# Antibody Fv variants against an iron-only hydrogenase system regulator

The binder covered a mostly helical surface of the iron-only hydrogenase system regulator from Bacillota, where aromatic and aliphatic side chains lay among charged ones, next to a short loop. All structures and binding effects described here came from computation, and only experiments could confirm them.

Target sequence: MEKDTAKEAAKEATKLAVIAIVVECEESVRELNELLHGWSNYIIGRMGIPHRERNVSLISIAMDAPADVISALSGNLGRINGVSAKVAYSKMPQQPVR

Starting Fv: VH: QVQLQESGPGLVKPSETLSLTCTVSGFPVSKSNWHWVRQAPGKGLEWLGVIDHNGDTYYNTPFTSRLTISVDTSKNQFSLKLSSVTAADTAVYYCAREGNWSFQHWGQGTLVTVSS VL: EIVLTQSPDFQSVTPKEKVTITCRASQSVEFLLHWYQQKPDQSPKLLIKHAKTLMSGIPSRFSGSGSGTDFTLTINSLEAEDAATYYCQQSFTPIFTFGQGTKLEIK

A model of the two together, with the target as the first chain:
């Protein structure tokens, strides 16, 4: 009984995370925005700062999502040419509410 | 404009290492993600693995102990080595470029037969 | 591992008919599901990326739909040159997978 309840709670659990993104190829910004659009239901905030002198953009994405979803977005961001991503997780997972 | 071309021996003896090279033109090999996919005669497509633009590799689970994918930037090539082959490794081997998280460019494929 | 299950495995169809091929994922792949066509002795060709985006040069009779776990490739008026094997493929995880394939033949 408790094992099944814990499994269902873990299945529904979401985490808060920030993905730090560095874009070093301006041509990749369209591809990056396409990807983020597909995850839009999980993104609760984003901020981007271009550093035009160095041709770099710094982007921060705040997410509320299952860990597998966060990991998948981070991995897919890393597949874009000139894009690096790292994830910082909240220590306490938040339980989903309706 | 991007072209991929597989090359290597068409016949490999059992227990030896299958070695293939994909020559890339029209795009720097260091700037994309490069995959190997194979297809046994009469069978479906089987993904083998990738080397990404960061040099990290990911291999399909059955191949983790036998497969090595590497890049040679000086020749604009990437390669596959599959050790300890058996007849089950007989297949057409494709190299492919990942763009927009899909395989937009494919080599023409090269048949590798594993036989005594 | 994400398993992609296509249906049907094989279908013999009459020209001009509408053909529907499904792909079901063992877990959500969001929009990262792609469709390929492979004719005999040829490399696969990307038809549709991201579930729904028709690639340049692909006839408009092809379309894709779905998201998450259930996806459909549709050929609205089948032509003889559409006889081929069709594969779905996911790129949601770092380890990519293909469906088992759907072979279409023309009656």
């Amino acid at each position: 009984m408790e094992k099944d309840t814990a499994k269902e709670a873990a299945k529904e659990a979401t985490k808060l995370a920030v993905i730090a993104i560095v874009v070093e190829c301006e041509e990749s910004v369209r591809e990056l925005n396409e990807l983020l659009h597909g995850w839009s239901n999980y993104i609760i905030g984003r901020m981007g700062i271009p550093h035009r002198e160095r041709n770099v953009s710094l982007i921060s994405i705040a997410m509320d999502a299952p860990a597998d979803v966060i990991s998948a977005l981070s991995g897919n961001l890393g597949r874009i040419n000139g894009v690096s991503a790292k994830v910082a997780y909240s220590k306490m997972p938040q339980q989903p509410v309706r | 404009q991007v072209q991929l071309q597989e090359s290597g021996p068409g016949l490999v003896k059992p227990s030896e290492t299958l070695s293939l090279t994909c020559t890339v033109s029209g795009f720097p090999v260091s700037k994309s993600n490069w995959h190997w996919v194979r297809q046994a005669p009469g069978k479906g497509l089987e993904w083998l693995g990738v080397i990404d633009h960061n040099g990290d590799t990911y291999y399909n689970t059955p191949f983790t102990s036998r497969l090595t994918i590497s890049v040679d930037t000086s020749k604009n090539q990437f390669s596959l080595k599959l050790s300890s082959v058996t007849a089950a490794d007989t297949a057409v081997y494709y190299c492919a470029r990942e763009g927009n998280w899909s395989f937009q460019h494919w080599g023409q494929g090269t048949l590798v037969t594993v036989s005594s | 591992e994400i398993v992609l299950t296509q249906s049907p495995d094989f279908q013999s169809v009459t020209p001009k008919e509408k053909v529907t091929i499904t792909c079901r994922a063992s877990q959500s792949v969001e929009f990262l599901l792609h469709w390929y066509q492979q004719k005999p002795d040829q490399s696969p060709k990307l038809l549709i990326k991201h579930a729904k985006t028709l690639m340049s040069g692909i006839p408009s009779r092809f379309s894709g739909s779905g998201s998450g776990t259930d996806f459909t490739l549709t050929i609205n008026s089948l032509e003889a040159e559409d006889a081929a094997t069709y594969y779905c493929q996911q790129s949601f995880t770092p380890i990519f997978t293909f469906g088992q394939g759907t072979k279409l033949e023309i009656k």

Binder residues carry the prefix H: (heavy chain) or L: (light chain), and residues without a prefix belong to the target. Numbering is sequential along each chain and follows no antibody scheme. Each step was made on, and compared with, the best design so far, called the incumbent.

## 1. H:E98G and L:E30R

Two glutamates were replaced: H:E98 in CDR-H3, which formed a salt bridge with R79, and L:E30 in CDR-L1, which hydrogen-bonded to Y42. The pair was strongly disfavored by the calculation. No reliable pose emerged. Leaving R79 without its countercharge was a plausible cause, although the two substitutions were not separated.

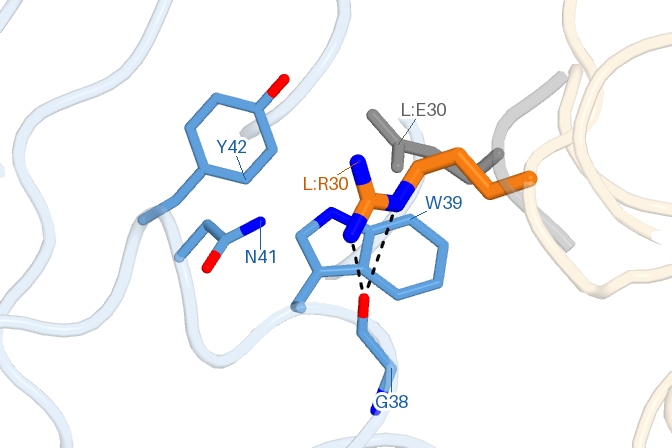
L:E30R near W39 and Y42, with the old side chain in gray, the new one in orange and target residues in blue. The close-ups each come from a single predicted structure, whose polar contacts are dashed; a bond that most other predictions lack is treated as absent in the text.

## 2. H:H53S

Serine replaced a CDR-H2 histidine that hydrogen-bonded to the backbone of G78 and I80 and lay against R79, I80 and N81. The predicted effect was large and negative. The variant could not be placed with confidence. Serine was probably too short to hold this stretch as the ring had.

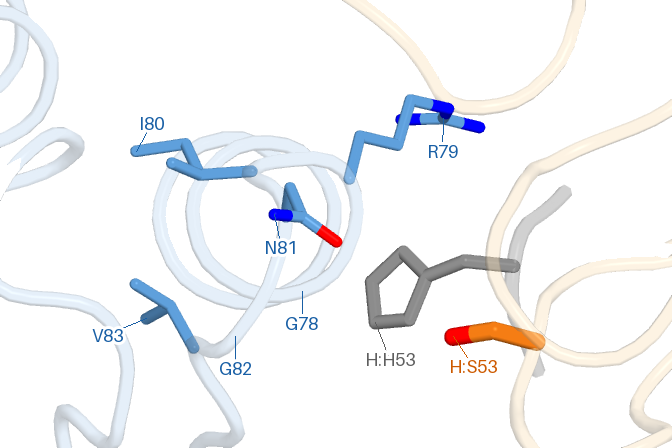
H:H53S beside G78, R79, I80 and N81.

## 3. H:Y58L

H:Y58 in CDR-H2, which only grazed R79, became leucine. Predicted binding was essentially unchanged, so the incumbent stayed. Leucine made no lasting target contact. R79 exchanged a hydrogen bond to the L:P94 backbone for one to the L:S91 backbone, and gained contact with H:W101. The tyrosine seemed to contribute little.

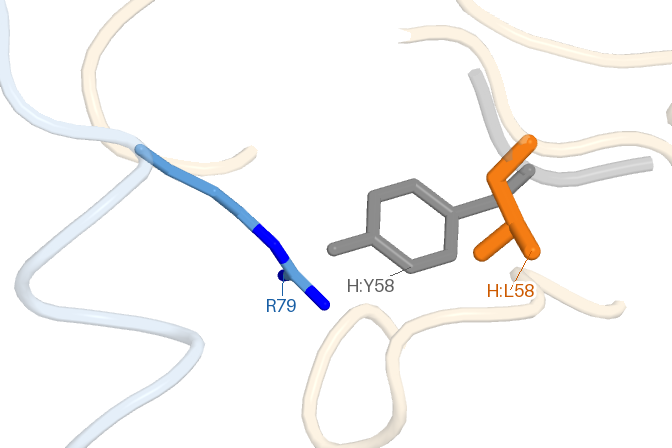
H:Y58L shown with R79.

## 4. H:N54M and H:W101Y

Methionine replaced H:N54 in CDR-H2, which brushed G78. Tyrosine replaced H:W101 in CDR-H3, which nestled among E31, L35, N76 and I80 and hydrogen-bonded to the N76 backbone. This variant underperformed in silico, and its pose was uncertain. A smaller ring may have filled the tryptophan's site poorly, but the methionine could also have contributed.

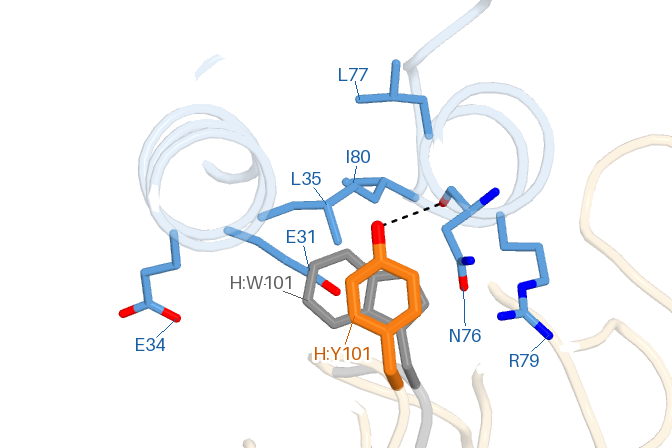
H:W101Y among E31, L35, N76 and I80.

## 5. H:N33D

H:N33 in CDR-H1 rested against R79 and hydrogen-bonded to its backbone. Changing it to aspartate was predicted to diminish binding sharply. No dependable pose was obtained. Aspartate matches asparagine in size but lacks its hydrogen-bond donor, which the target backbone may have required.

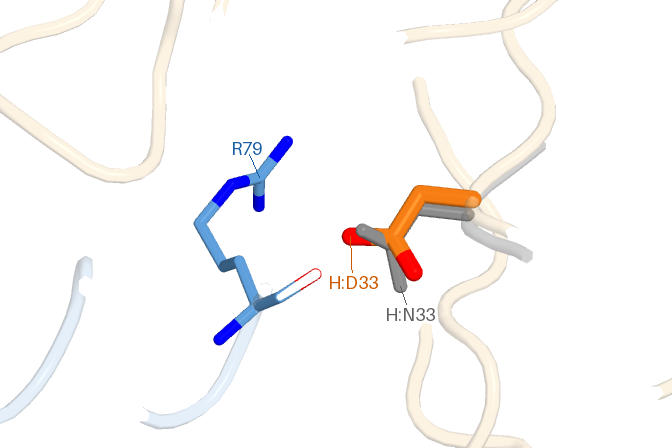
H:N33D next to R79.

## 6. H:E98D

This substitution shortened the salt-bridge partner of R79 by one methylene while keeping its charge. The variant came out far behind in the prediction, with no well-defined placement. Negative charge alone appeared insufficient, perhaps because only glutamate had the reach to meet the arginine.

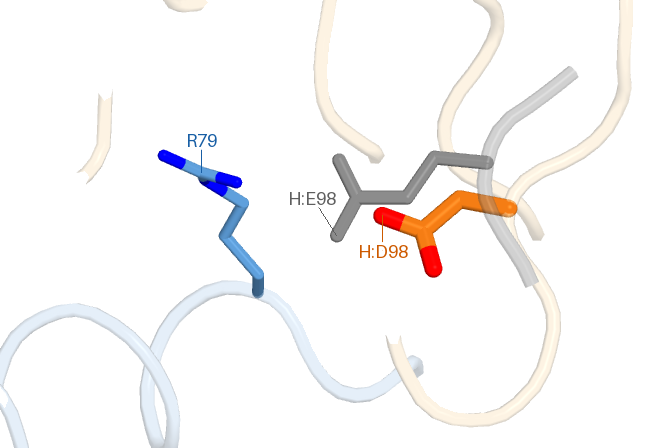
H:E98D shown with R79.

## 7. H:N33Y

Tyrosine took the place of the asparagine bonded to the R79 backbone. The calculation strongly disfavored it and gave no trustworthy pose. The bulky ring probably could neither fit the space nor reproduce the amide's hydrogen bond.

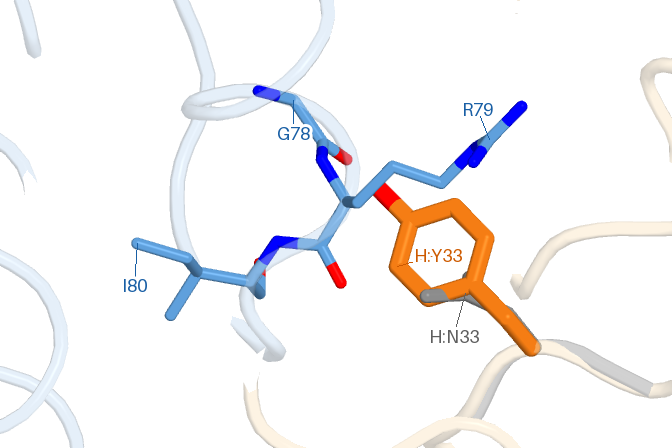
H:N33Y, laid onto the earlier design's pose, with G78, R79 and I80.

## 8. H:N100Y

H:N100 in CDR-H3 hydrogen-bonded to E31 through both its backbone and its side chain. Tyrosine here was predicted to boost binding greatly, and the variant became the incumbent.

The backbone bond survived, and the ring lay across R30, E31 and E34. Elsewhere, framework residue L:K49 formed a salt bridge with E34 and L:E30 settled against W39 and Y42, while the L:P94 backbone lost its bond to R79. Long charged side chains have nonpolar stems, and covering these with a ring likely contributed to the gain.

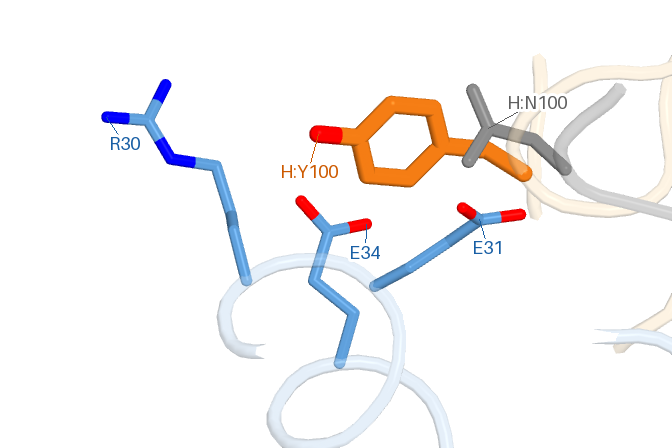
H:N100Y beside R30, E31 and E34.

## 9. L:F92Y

A hydroxyl was added to L:F92 in CDR-L3, whose ring contacted W39 and A72 and whose backbone hydrogen-bonded to N76. The predicted effect was positive, and the substitution was carried forward. Tyrosine kept the same contacts, while H:W101 lost its bond to the N76 backbone. The contacts did not explain the improvement.

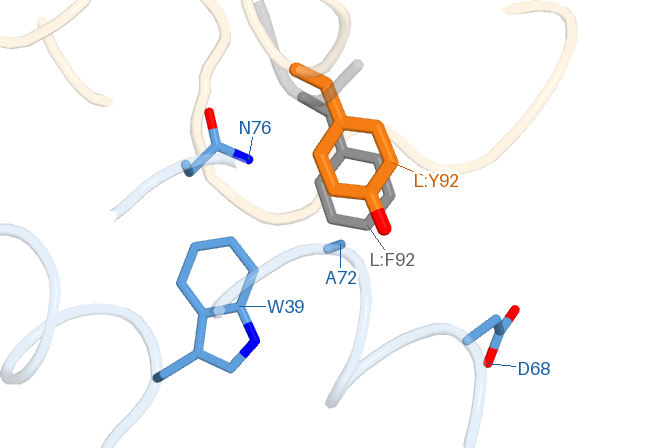
L:F92Y with W39, D68, A72 and N76.

## 10. H:K31T

Threonine replaced the CDR-H1 lysine that leaned on N81. The variant underperformed by a wide margin in silico. Threonine hardly reached N81. Farther away, H:Y100 lost its bond to E31 and its contact with E34, and the L:K49 salt bridge gave way to a hydrogen bond between L:H50 and E34. This spread suggested that the shorter, branched side chain altered how the Fv was seated.

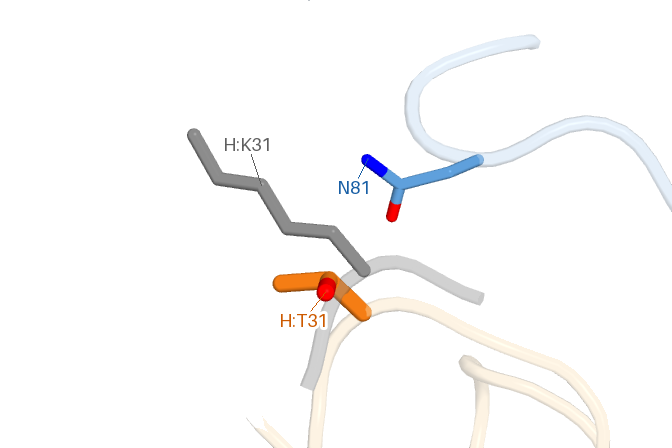
H:K31T next to N81.

## 11. L:F31E

L:F31 in CDR-L1 covered L35, G38 and W39 before it was changed to glutamate. The predicted effect was strongly negative, and the binding geometry was left unresolved. Putting a carboxylate over this nonpolar patch would be expected to sacrifice packing and strip water from an unpaired charge.

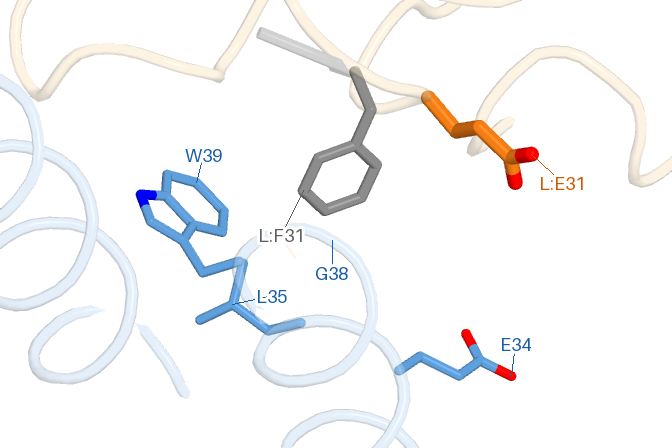
L:F31E near L35, G38 and W39.

## 12. H:D52L and L:P94K

Leucine replaced H:D52 in CDR-H2, which had no persistent target contact, and lysine replaced L:P94 in CDR-L3, which by now only skimmed R79. The pair came out ahead in the prediction, and both entered the incumbent.

Each new residue touched R79 only lightly, and L:E30 lost contact with W39, so the contacts offered no clear reason. Changes in local charge or loop shape were possible, and neither substitution could be credited alone.

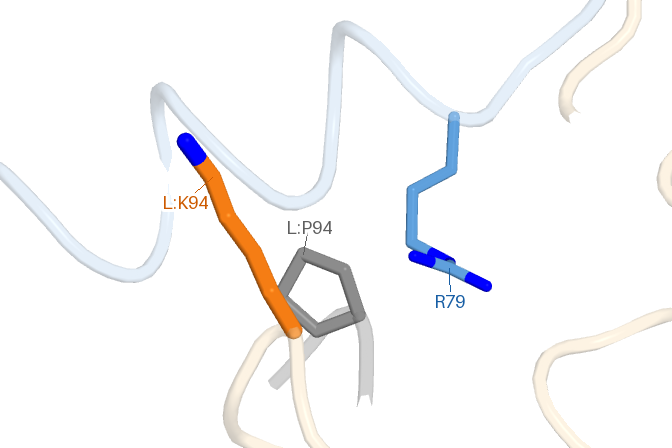
L:P94K shown with R79.

## 13. H:N33V

H:N33, still hydrogen-bonded to the R79 backbone, became valine. This was heavily disfavored by the calculation. Valine pressed against R79 but could not make the bond, and H:K31 and H:Y100 lost contact with N81 and R30, respectively. New interactions of H:W101 with N76 and R79, and of L:H50 with E34, did not compensate. Together with aspartate and tyrosine, valine pointed to a need for a compact hydrogen-bond donor here.

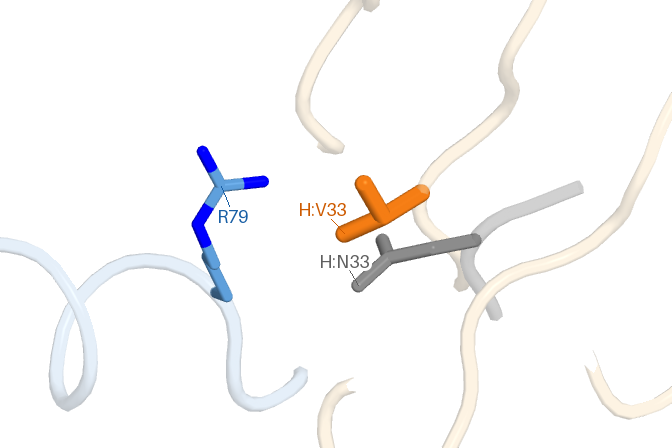
H:N33V beside R79.

## 14. H:Y100W and L:F31Y

Two aromatics were enlarged: H:Y100, which spanned R30, E31 and E34, and L:F31, which sat on L35, G38 and W39. The combination came out behind in the prediction. Tryptophan preserved the contacts at H:100, but L:Y31 no longer touched L35. The L:K49 salt bridge disappeared, while H:W101 regained its bond to the N76 backbone. Either the larger ring or a hydroxyl near the nonpolar patch could have been responsible.

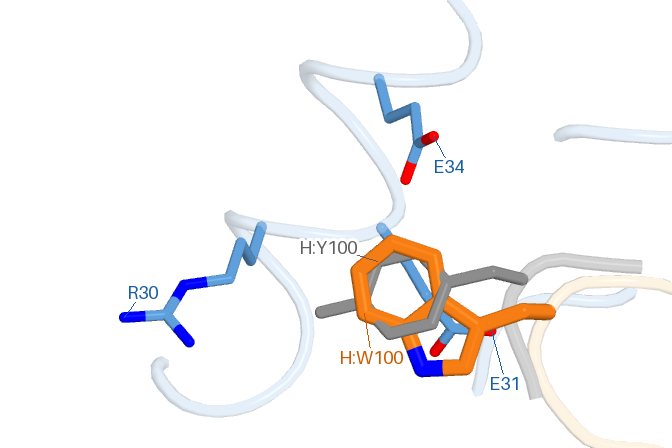
H:Y100W with R30, E31 and E34.

## 15. H:Y100M

Flexible methionine replaced the tyrosine lying over R30, E31 and E34. The substitution was predicted to diminish binding. Methionine still touched both glutamates, but the R30 contact, the backbone bond to E31 and the L:K49 salt bridge were gone. L:H50 bonded to E34, and H:W101 traded packing against N76 for a bond to its backbone and contact with R79. A flexible chain apparently replaced the flat ring only in part.

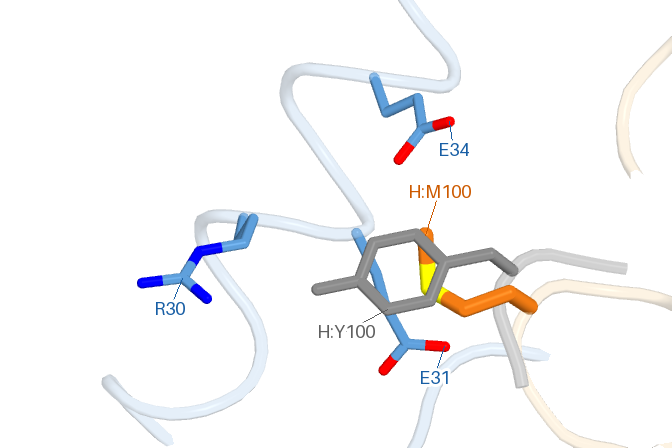
H:Y100M near R30, E31 and E34.

## 16. H:Y100G

Glycine removed the side chain that covered R30, E31 and E34 altogether. In silico, this variant greatly underperformed the incumbent. Only a faint contact with E31 remained at this position. Lost packing was the likely cause, possibly compounded by a looser CDR-H3.

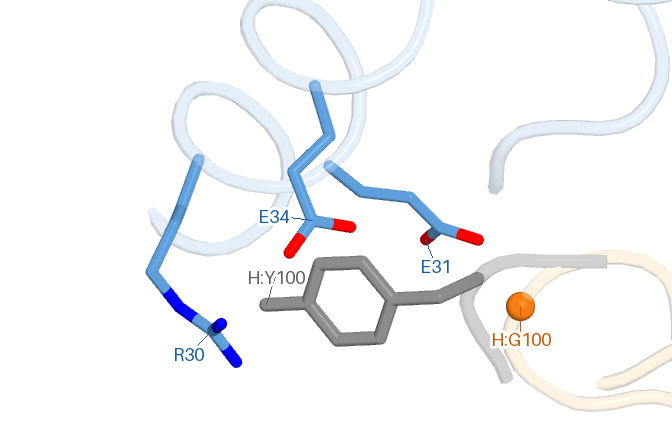
H:Y100G alongside R30, E31 and E34.

## The best design and what the target favored

The incumbent from step 12 was the best design overall. It carried H:D52L, H:N100Y, L:F92Y and L:P94K, came out far ahead of the start in the prediction, and had a confidently modelled interface.

Final Fv: VH: QVQLQESGPGLVKPSETLSLTCTVSGFPVSKSNWHWVRQAPGKGLEWLGVILHNGDTYYNTPFTSRLTISVDTSKNQFSLKLSSVTAADTAVYYCAREGYWSFQHWGQGTLVTVSS VL: EIVLTQSPDFQSVTPKEKVTITCRASQSVEFLLHWYQQKPDQSPKLLIKHAKTLMSGIPSRFSGSGSGTDFTLTINSLEAEDAATYYCQQSYTKIFTFGQGTKLEIK

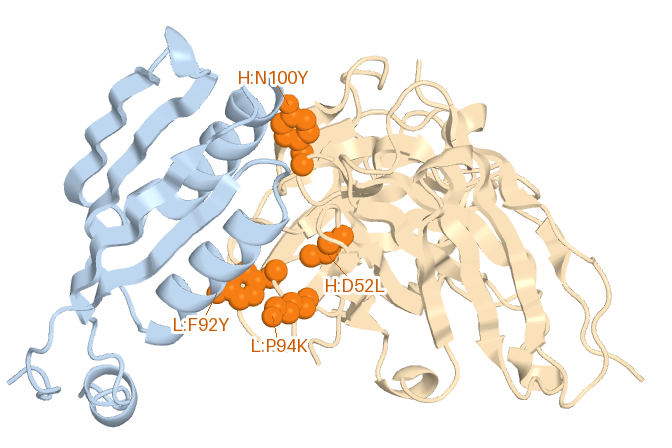
The whole final complex, with the target in pale blue, the binder in pale orange and the side chains that differ from the start as orange spheres.

Around R79 and the adjoining loop, the predictions favored precise polar partners: glutamate at H:98 for the salt bridge, and asparagine at H:33 and histidine at H:53 for hydrogen bonds to the target backbone. Lysine at H:31 lay against N81, and L:F96, never varied, flanked R79.

Across the helices, they favored aromatic rings. Tyrosine at H:100 covered R30, E31 and E34, with L:K49 pairing with E34 nearby. Phenylalanine at L:31 and tyrosine at L:92 joined L:L32 around W39. Tryptophan at H:101 reached L35, N76 and I80, although its replacement was tested only in a pair. H:58 tolerated leucine, and H:L52 and L:K94 were favored together.

By these predictions, a binder should avoid shortening H:K31, H:H53 or H:E98, giving up the amide at H:33, placing an acid on the nonpolar patch beneath L:F31, or removing the ring at H:100.